# An antibody Fv against a Paenibacillus DUF2538 protein

The starting design is an antibody Fv that sits across helices and loops of a DUF2538 family protein from an unclassified Paenibacillus.

Target sequence: MYFYNEYHQFNFHVMLEKYPIAQQNAEYRVACYIVAHPEIYEKATRKSWENIFDEWMDTEDFSRGIQLLIDLGLHLYGGGFHRFDLLYGIETWDIGNYSVFKQACEIRKSFA

Starting design: VH: EVQLVESGGGLVKPGGSLKLSCAASGFKVGKRLMSWVRQTPEKRLEWVAMISGREDDGYYPDSVKGRFTISRDNAKNTLYLQMSSLRSEDTAMYYCARLAVNGVIKYWGQGTLVTVSS VL: DIQMTQSPASQSASLGESVTITCLASQTISFKLAWYQQKPGKSPQLLIYAAVLLKDGVPSRFSGSGSGTKFSFKISSLQAEDFVSYYCQQNYNKSLTFGGGTKLEIK

Co-folded model of the target and the binder:
């Protein structure tokens, strides 16, 4: 499994412990994988969860590339409610974040 | 603290129109997935309108499509439901709702009663 | 639309007993099911989301289980305040269909 760095991997395992449903559910697993990204995780939440995607999306600022990863996560997690511009993502992401996108797709596909 | 307060309900004749308001506090309605949900006299729950924070277009079930319009005024932090061509089966308690990103209803208002009767 | 068939419509039970309410979906909805409690004269309140996860502050005597098409909601050790109405809701797609409800009455 590809991780952006060691912090991404560590954060992902922490999120899987917090949200055990992600071990059996591709939608929750890909949400955990995206939010575990270090630049997202640092700003997203340290305290509590009722939903993996929560208030931090509205109160925090993200770079364009990171916002596109959040949008991807919302698209893969929340069927029908959230659009995603794939071409804009591909044109914006560096190689590391492009690899995160590819791995997110593999995660979402693996339990389909 | 999140609060949702509905108003504008009342008695209306079939074919009439009514506009419901939902005053929101503790969050910005323009940034959230918002909905109107009704509860009929038989206690059935039905969603009737949905609007996302990233789009101005509403989504509706077939039962009300073309008759109901969801909208918001971000400056007043208020959600609206414009109802027209009202029918007796539209009689219900109407709740304003804030949804989580995946459609789970996280917060409900107290409701406003709409009665459609001759 | 995804139909949600909730049963029973009404259930009587005594204090301290356990009850189980069932929702059946007309197609798979994965884990995308929520349970709400509605006290008389009040709006519904979320208890369980993702079929199995308790909302913060909800007592542990409430639980949910199931995935796919069959879901169960259980209340263990019933207390007086639990004799109210309960609804399931699918959040798999935008239709957001609710079950018909279950009224729980004290024997």
């Amino acid at each position: 499994m590809y991780f952006y760095n060691e912090y991404h991997q560590f954060n992902f395992h922490v999120m899987l412990e917090k949200y055990p449903i992600a071990q059996q559910n591709a939608e929750y697993r890909v949400a955990c994988y995206i939010v575990a990204h270090p630049e997202i995780y640092e700003k997203a939440t340290r305290k509590s969860w009722e939903n993996i995607f929560d208030e931090w999306m509205d109160t925090e600022d993200f770079s364009r590339g990171i916002q596109l990863l959040i949008d991807l996560g919302l698209h893969l997690y929340g069927g029908g409610f959230h659009r995603f511009d794939l071409l804009y993502g591909i044109e914006t992401w560096d190689i590391g974040n492009y690899s995160v996108f590819k791995q997110a797709c593999e995660i979402r596909k693996s339990f389909a | 603290e999140v609060q949702l307060v509905e108003s504008g309900g009342g008695l209306v004749k079939p074919g009439g129109s009514l506009k419901l308001s939902c005053a929101a506090s503790g969050f910005k309605v323009g940034k959230r997935l918002m909905s109107w949900v009704r509860q009929t006299p038989e206690k059935r729950l039905e969603w009737v309108a949905m609007i996302s924070g990233r789009e101005d277009d509403g989504y509706y079930p077939d039962s009300v499509k073309g008759r109901f319009t969801i909208s918001r005024d971000n400056a007043k932090n208020t959600l609206y439901l414009q109802m027209s061509s009202l029918r007796s089966e539209d009689t219900a308690m109407y709740y304003c709702a804030r949804l989580a990103v995946n459609g789970v209803i996280k917060y409900w208002g107290q409701g406003t009663l709409v009665t459609v009767s001759s | 639309d995804i139909q949600m068939t909730q049963s029973p419509a009404s259930q009587s039970a005594s204090l301290g007993e356990s009850v189980t309410i069932t929702c059946l979906a007309s197609q798979t909805i994965s884990f995308k099911l929520a349970w709400y409690q509605q006290k008389p004269g009040k709006s519904p309140q979320l208890l369980i989301y993702a079929a199995v996860l308790l909302k913060d502050g909800v007592p542990s005597r409430f639980s949910g289980s199931g995935s796919g098409t069959k879901f169960s909601f259980k209340i263990s050790s019933l207390q007086a305040e639990d004799f109210v109405s309960y609804y399931c809701q699918q959040n798999y797609n935008k239709s957001l269909t609710f079950g018909g409800g279950t009224k729980l009455e004290i024997k």

All structures, and every gain, loss or lack of effect described here, are computed estimates rather than measurements. Binder residues carry H: or L: for the heavy or light chain and are numbered sequentially along each; target residues have no prefix.

In CDR-H3, H:V101 rests against F53, L74, Y77 and H82, with H:N102 also on Y77. H:L33, H:M50, L:K94 and L:L96 gather around F81. Basic residues of the binder meet the acidic E27, D54, E55, D58 and D71. Each step alters the parent sequence, meaning the best design so far.

## Around R83, I21 and the E55/D58 patch

The first step, H:E55V, replaces a CDR-H2 glutamate that forms a salt bridge with R83. Predicted binding is about the same, and the parent sequence stays. Valine only grazes R83, while H:R32 gains packing against D58. The salt bridge appears dispensable.

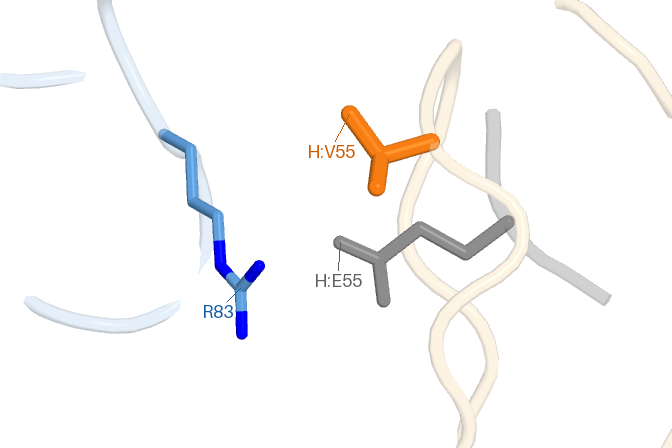
H:E55V beside R83, with the old side chain gray, the new one orange and target residues blue. Each close-up shows one of several predicted models, with close polar atoms joined by dashes; only those that persist from model to model count as bonds in the text.

L:V52F enlarges a CDR-L2 residue that has no consistent contact with the target. The variant is predicted to bind about as tightly and is set aside. The ring reaches I21, but this hydrophobic contact seems to add little.

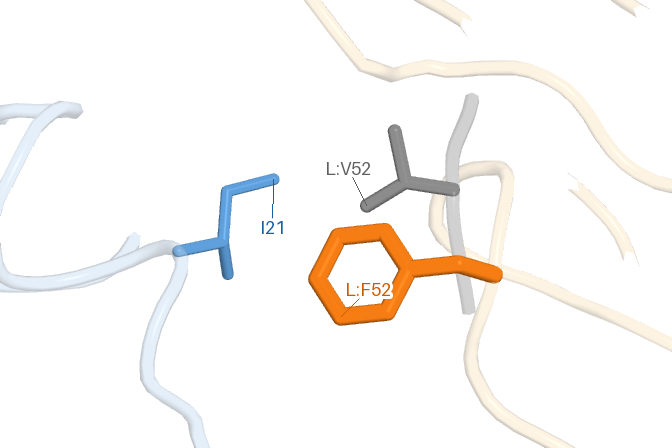
L:V52F with target residue I21.

H:R32E reverses the charge of a CDR-H1 arginine paired with E55 and D58. This design is predicted to bind more weakly, so arginine stays. The modelled arrangement is too uncertain to assign new contacts. Repulsion between glutamate and the acidic patch is a plausible cause.

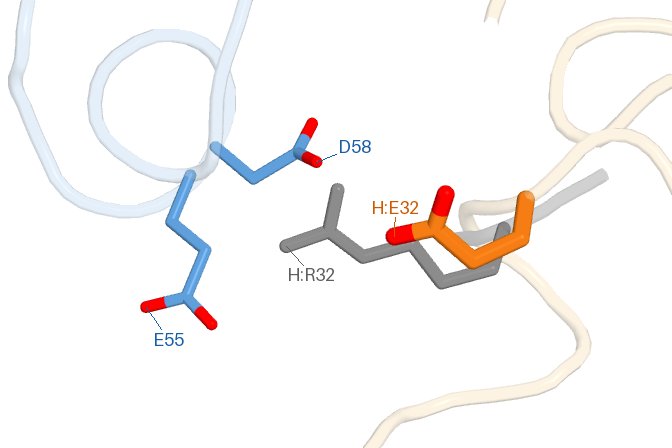
H:R32E with target residues E55 and D58.

## The light chain at G80, E50 and I21

In CDR-L3, L:K94M replaces a lysine that lies against G80 and F81 and hydrogen-bonds to the G80 backbone. Predicted binding holds level, and the change is not kept. Methionine retains only the F81 contact, suggesting that a long nonpolar chain does this job about as well.

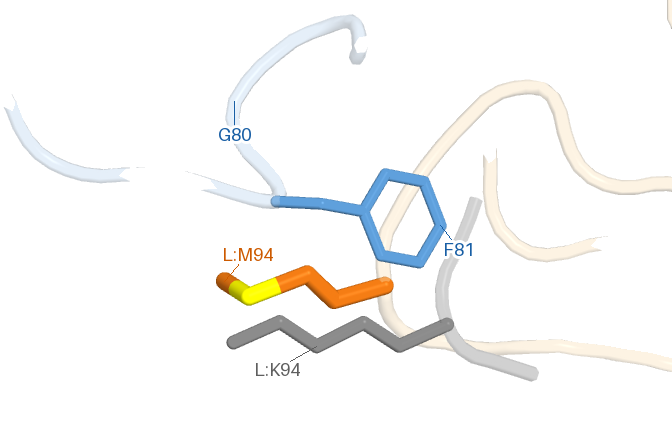
L:K94M with target residues G80 and F81.

L:K55R exchanges one basic residue for another in CDR-L2, where lysine just brushes E50. No real difference in binding is predicted, and lysine remains. Arginine is equally marginal to E50, so probably neither contributes much.

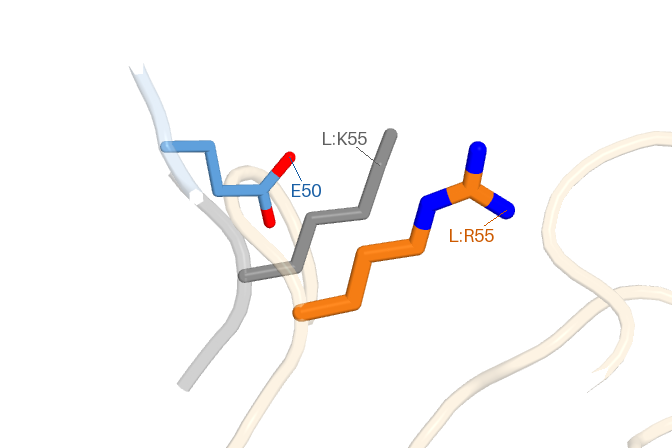
L:K55R with target residue E50.

Nearby, L:L53V shortens a leucine in glancing contact with I21. The variant is predicted to bind much like the parent sequence, which stands. Valine settles against I21, and again added packing there brings no evident benefit.

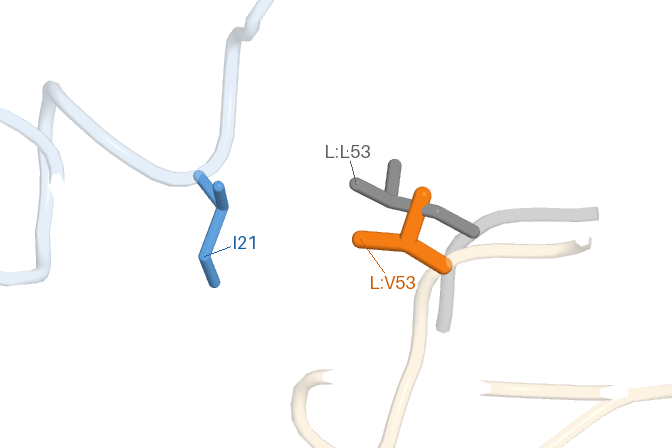
L:L53V with target residue I21.

## Between E27 and Y77

L:K32R changes a CDR-L1 lysine that lies along E27, forms a salt bridge with it and hydrogen-bonds to the Y77 backbone. The design is predicted to bind more tightly and becomes the parent sequence. Arginine makes the same polar links without the packing on E27, so the contacts alone do not explain the gain. Its broad guanidinium group may span the acid and the backbone with better geometry.

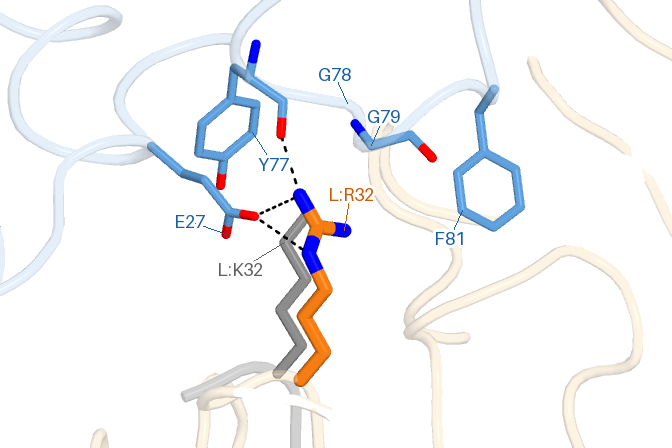
L:K32R with target residues E27, Y77, G78, G79 and F81.

The next step, L:R32H, puts histidine in place of this arginine linking E27 and Y77. Binding is predicted to be weaker, and arginine is retained. Histidine leans on Y77 but makes neither polar link, probably because it is shorter and mostly uncharged. New contacts elsewhere (H:V101 with M57, H:Y107 with E55, L:Y49 with N51) do not make up the difference.

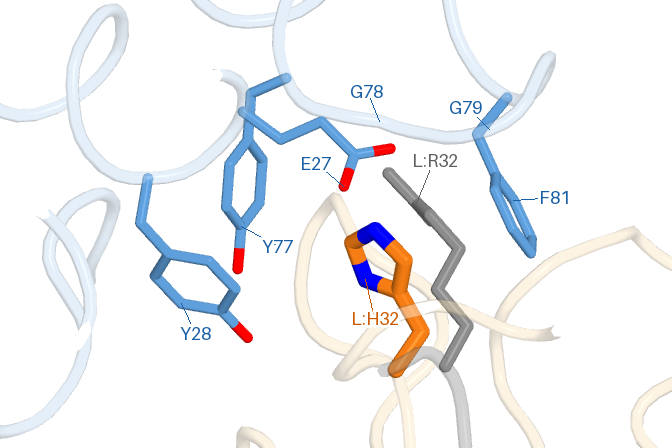
L:R32H among target residues including E27, Y28 and Y77.

H:N102Q lengthens the CDR-H3 asparagine that rests on Y77 and hydrogen-bonds to it. Tighter binding is predicted, and the change is carried forward. Glutamine stays against Y77 and hydrogen-bonds to its backbone and to E27. The extra methylene likely lets the amide reach the same partners as L:R32.

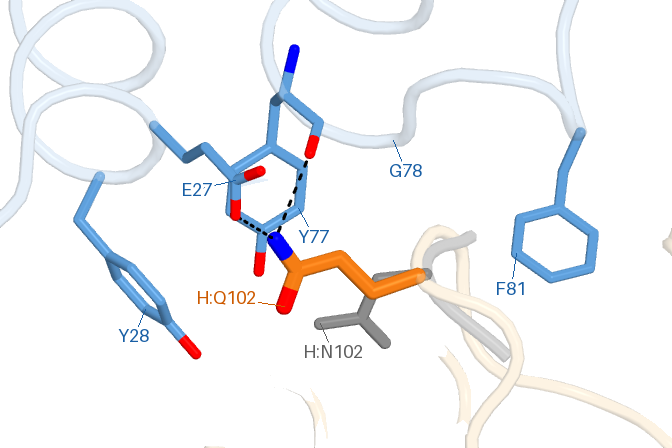
H:N102Q with target residues E27, Y28, Y77, G78 and F81.

## CDR-H3 at N51 and Y77

H:K106Y replaces a lysine that pairs with D54 in the starting design but only skims E50, N51 and D54 in the current parent sequence. The variant is predicted to bind more tightly and becomes the new parent sequence. Tyrosine lies against N51 and hydrogen-bonds to it. A rigid ring with a polar tip may suit this neutral amide better than a flexible charge does.

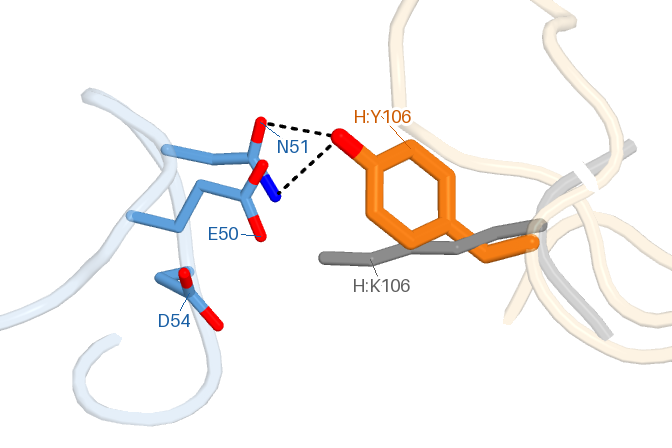
H:K106Y with target residues E50, N51 and D54.

H:Q102V puts a small hydrophobic residue where glutamine bonds to E27 and the Y77 backbone. The result is predicted to bind more weakly and is dropped. Valine still touches Y77, and packing appears elsewhere (H:L33 on H82, H:V101 on F53, L:F31 on I21). The lost hydrogen bonds apparently matter more.

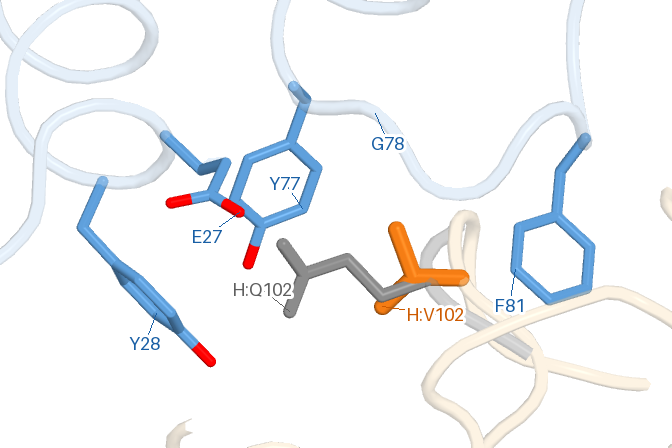
H:Q102V with target residues E27, Y28, Y77, G78 and F81.

With H:Y106V, valine replaces the tyrosine that packs and bonds with N51. Predicted binding weakens, so tyrosine stays. Valine finds no lasting contact, presumably being too short to reach this loop.

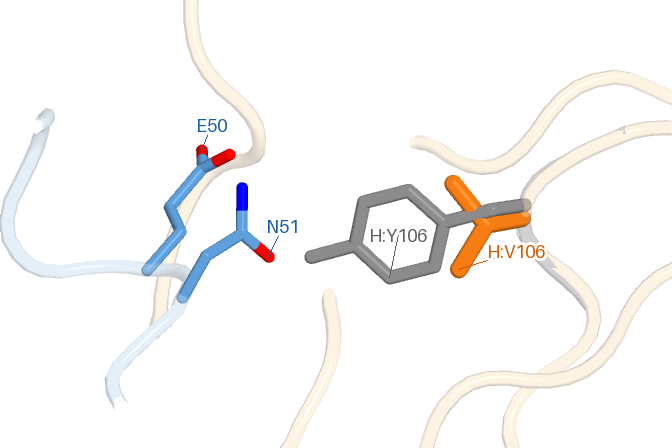
H:Y106V with target residues E50 and N51.

H:Q102I returns to the glutamine bridging E27 and Y77. This design is predicted to bind far more weakly, and the parent sequence stands. Isoleucine keeps the Y77 packing without the hydrogen bonds, while L:K94 gains packing on G80. The contacts do not show why it fares worse than valine, though more nonpolar bulk beside E27 could be costly.

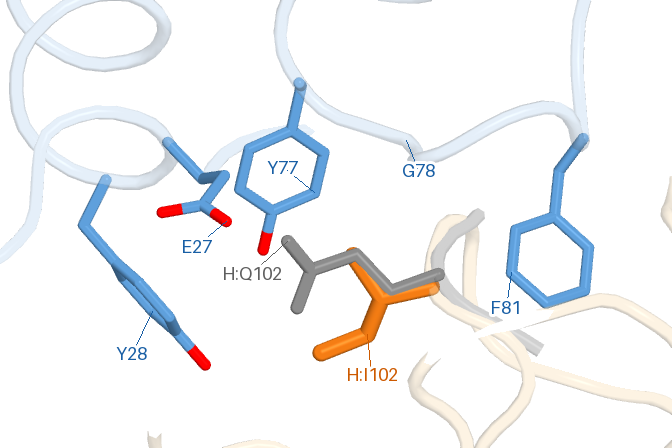
H:Q102I with target residues E27, Y28, Y77, G78 and F81.

## CDR-L1, CDR-L3 and CDR-H1

L:R32L substitutes leucine for the arginine that engages E27 and the Y77 backbone. Much weaker binding is predicted, and the change is discarded. Leucine scarcely reaches E27 and Y28. H:Q102 also loses its hydrogen bond to E27, and L:L53 its packing on I21. Arginine may therefore help organize its neighbours as well as supply a charge.

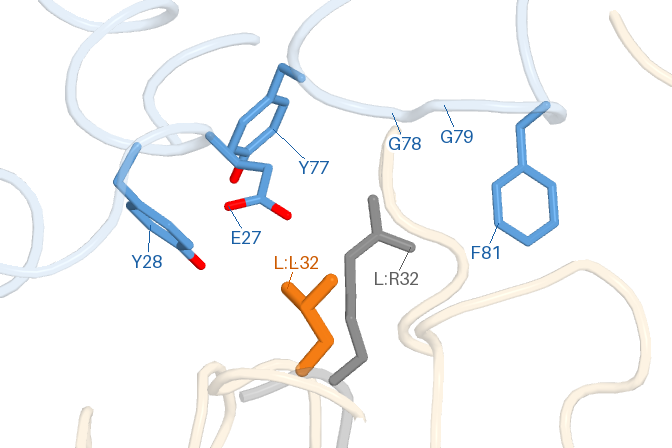
L:R32L among target residues including E27, Y28 and Y77.

L:N91I alters a CDR-L3 asparagine at the fringe of F81. Predicted binding is essentially unchanged, and asparagine stays. Isoleucine has no stable target contact. H:L33 gains packing on H82 and H:Y106 on E50, while L:K94 loses its bond to the G80 backbone. These shifts may be minor or may cancel.

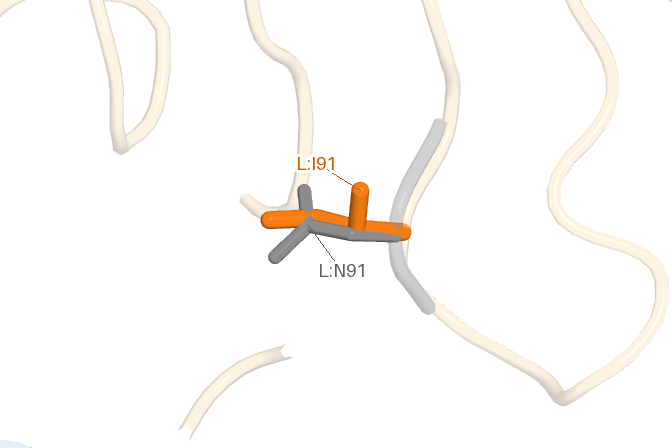
L:N91I, with no target residue near enough to be drawn.

H:R32P places proline at the CDR-H1 arginine that forms salt bridges with E55 and D58. The variant is predicted to bind about as tightly as the parent sequence and is not adopted. Proline makes no persistent contact, while H:Y106 gains packing on E50. Since the salt bridges can go at little cost, the H:R32E result more likely reflects the added negative charge than their loss.

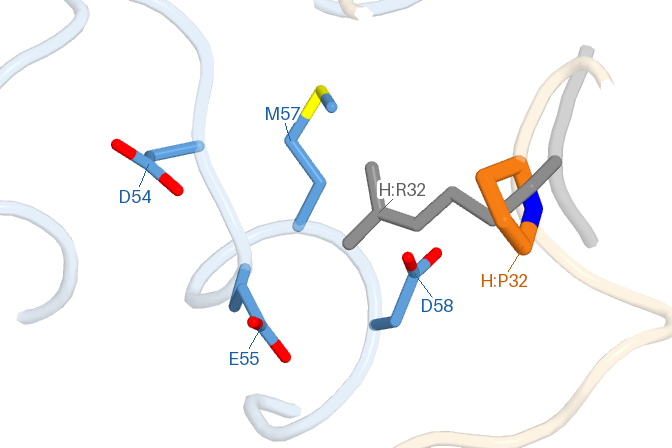
H:R32P with target residues D54, E55, M57 and D58.

## The resulting interface

The best design carries L:K32R/H:N102Q/H:K106Y and is predicted to bind far more tightly than the starting design. Confidence in its modelled interface is moderate.

Final design: VH: EVQLVESGGGLVKPGGSLKLSCAASGFKVGKRLMSWVRQTPEKRLEWVAMISGREDDGYYPDSVKGRFTISRDNAKNTLYLQMSSLRSEDTAMYYCARLAVQGVIYYWGQGTLVTVSS VL: DIQMTQSPASQSASLGESVTITCLASQTISFRLAWYQQKPGKSPQLLIYAAVLLKDGVPSRFSGSGSGTKFSFKISSLQAEDFVSYYCQQNYNKSLTFGGGTKLEIK

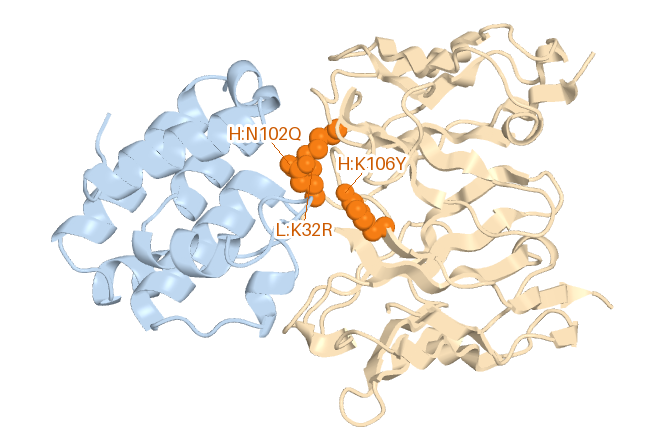
The whole final complex, with the target pale blue, the binder pale orange and side chains that differ from the start as orange spheres.

Above all, the predictions favor long polar side chains that link E27 to the Y77 backbone: arginine at L:32 and glutamine at H:102. At H:106 they favor tyrosine, which offers N51 both packing and a hydrogen bond, over lysine or valine. The modelled hydrophobic contacts centre on H:V101 against L74, Y77 and H82, and on H:L33, H:M50 and L:L96 around F81. No step changes these residues, so their preferences remain untested.

The predictions are largely indifferent to extra packing on I21, and to losing the salt bridges of H:E55 or H:R32 or the hydrogen bond of L:K94. They disfavor an acid at H:32 facing E55 and D58, a short aliphatic residue at H:106, and histidine at L:32. Most of all, they argue against aliphatic side chains at L:32 and H:102, where packing does not replace the polar links to E27 and Y77.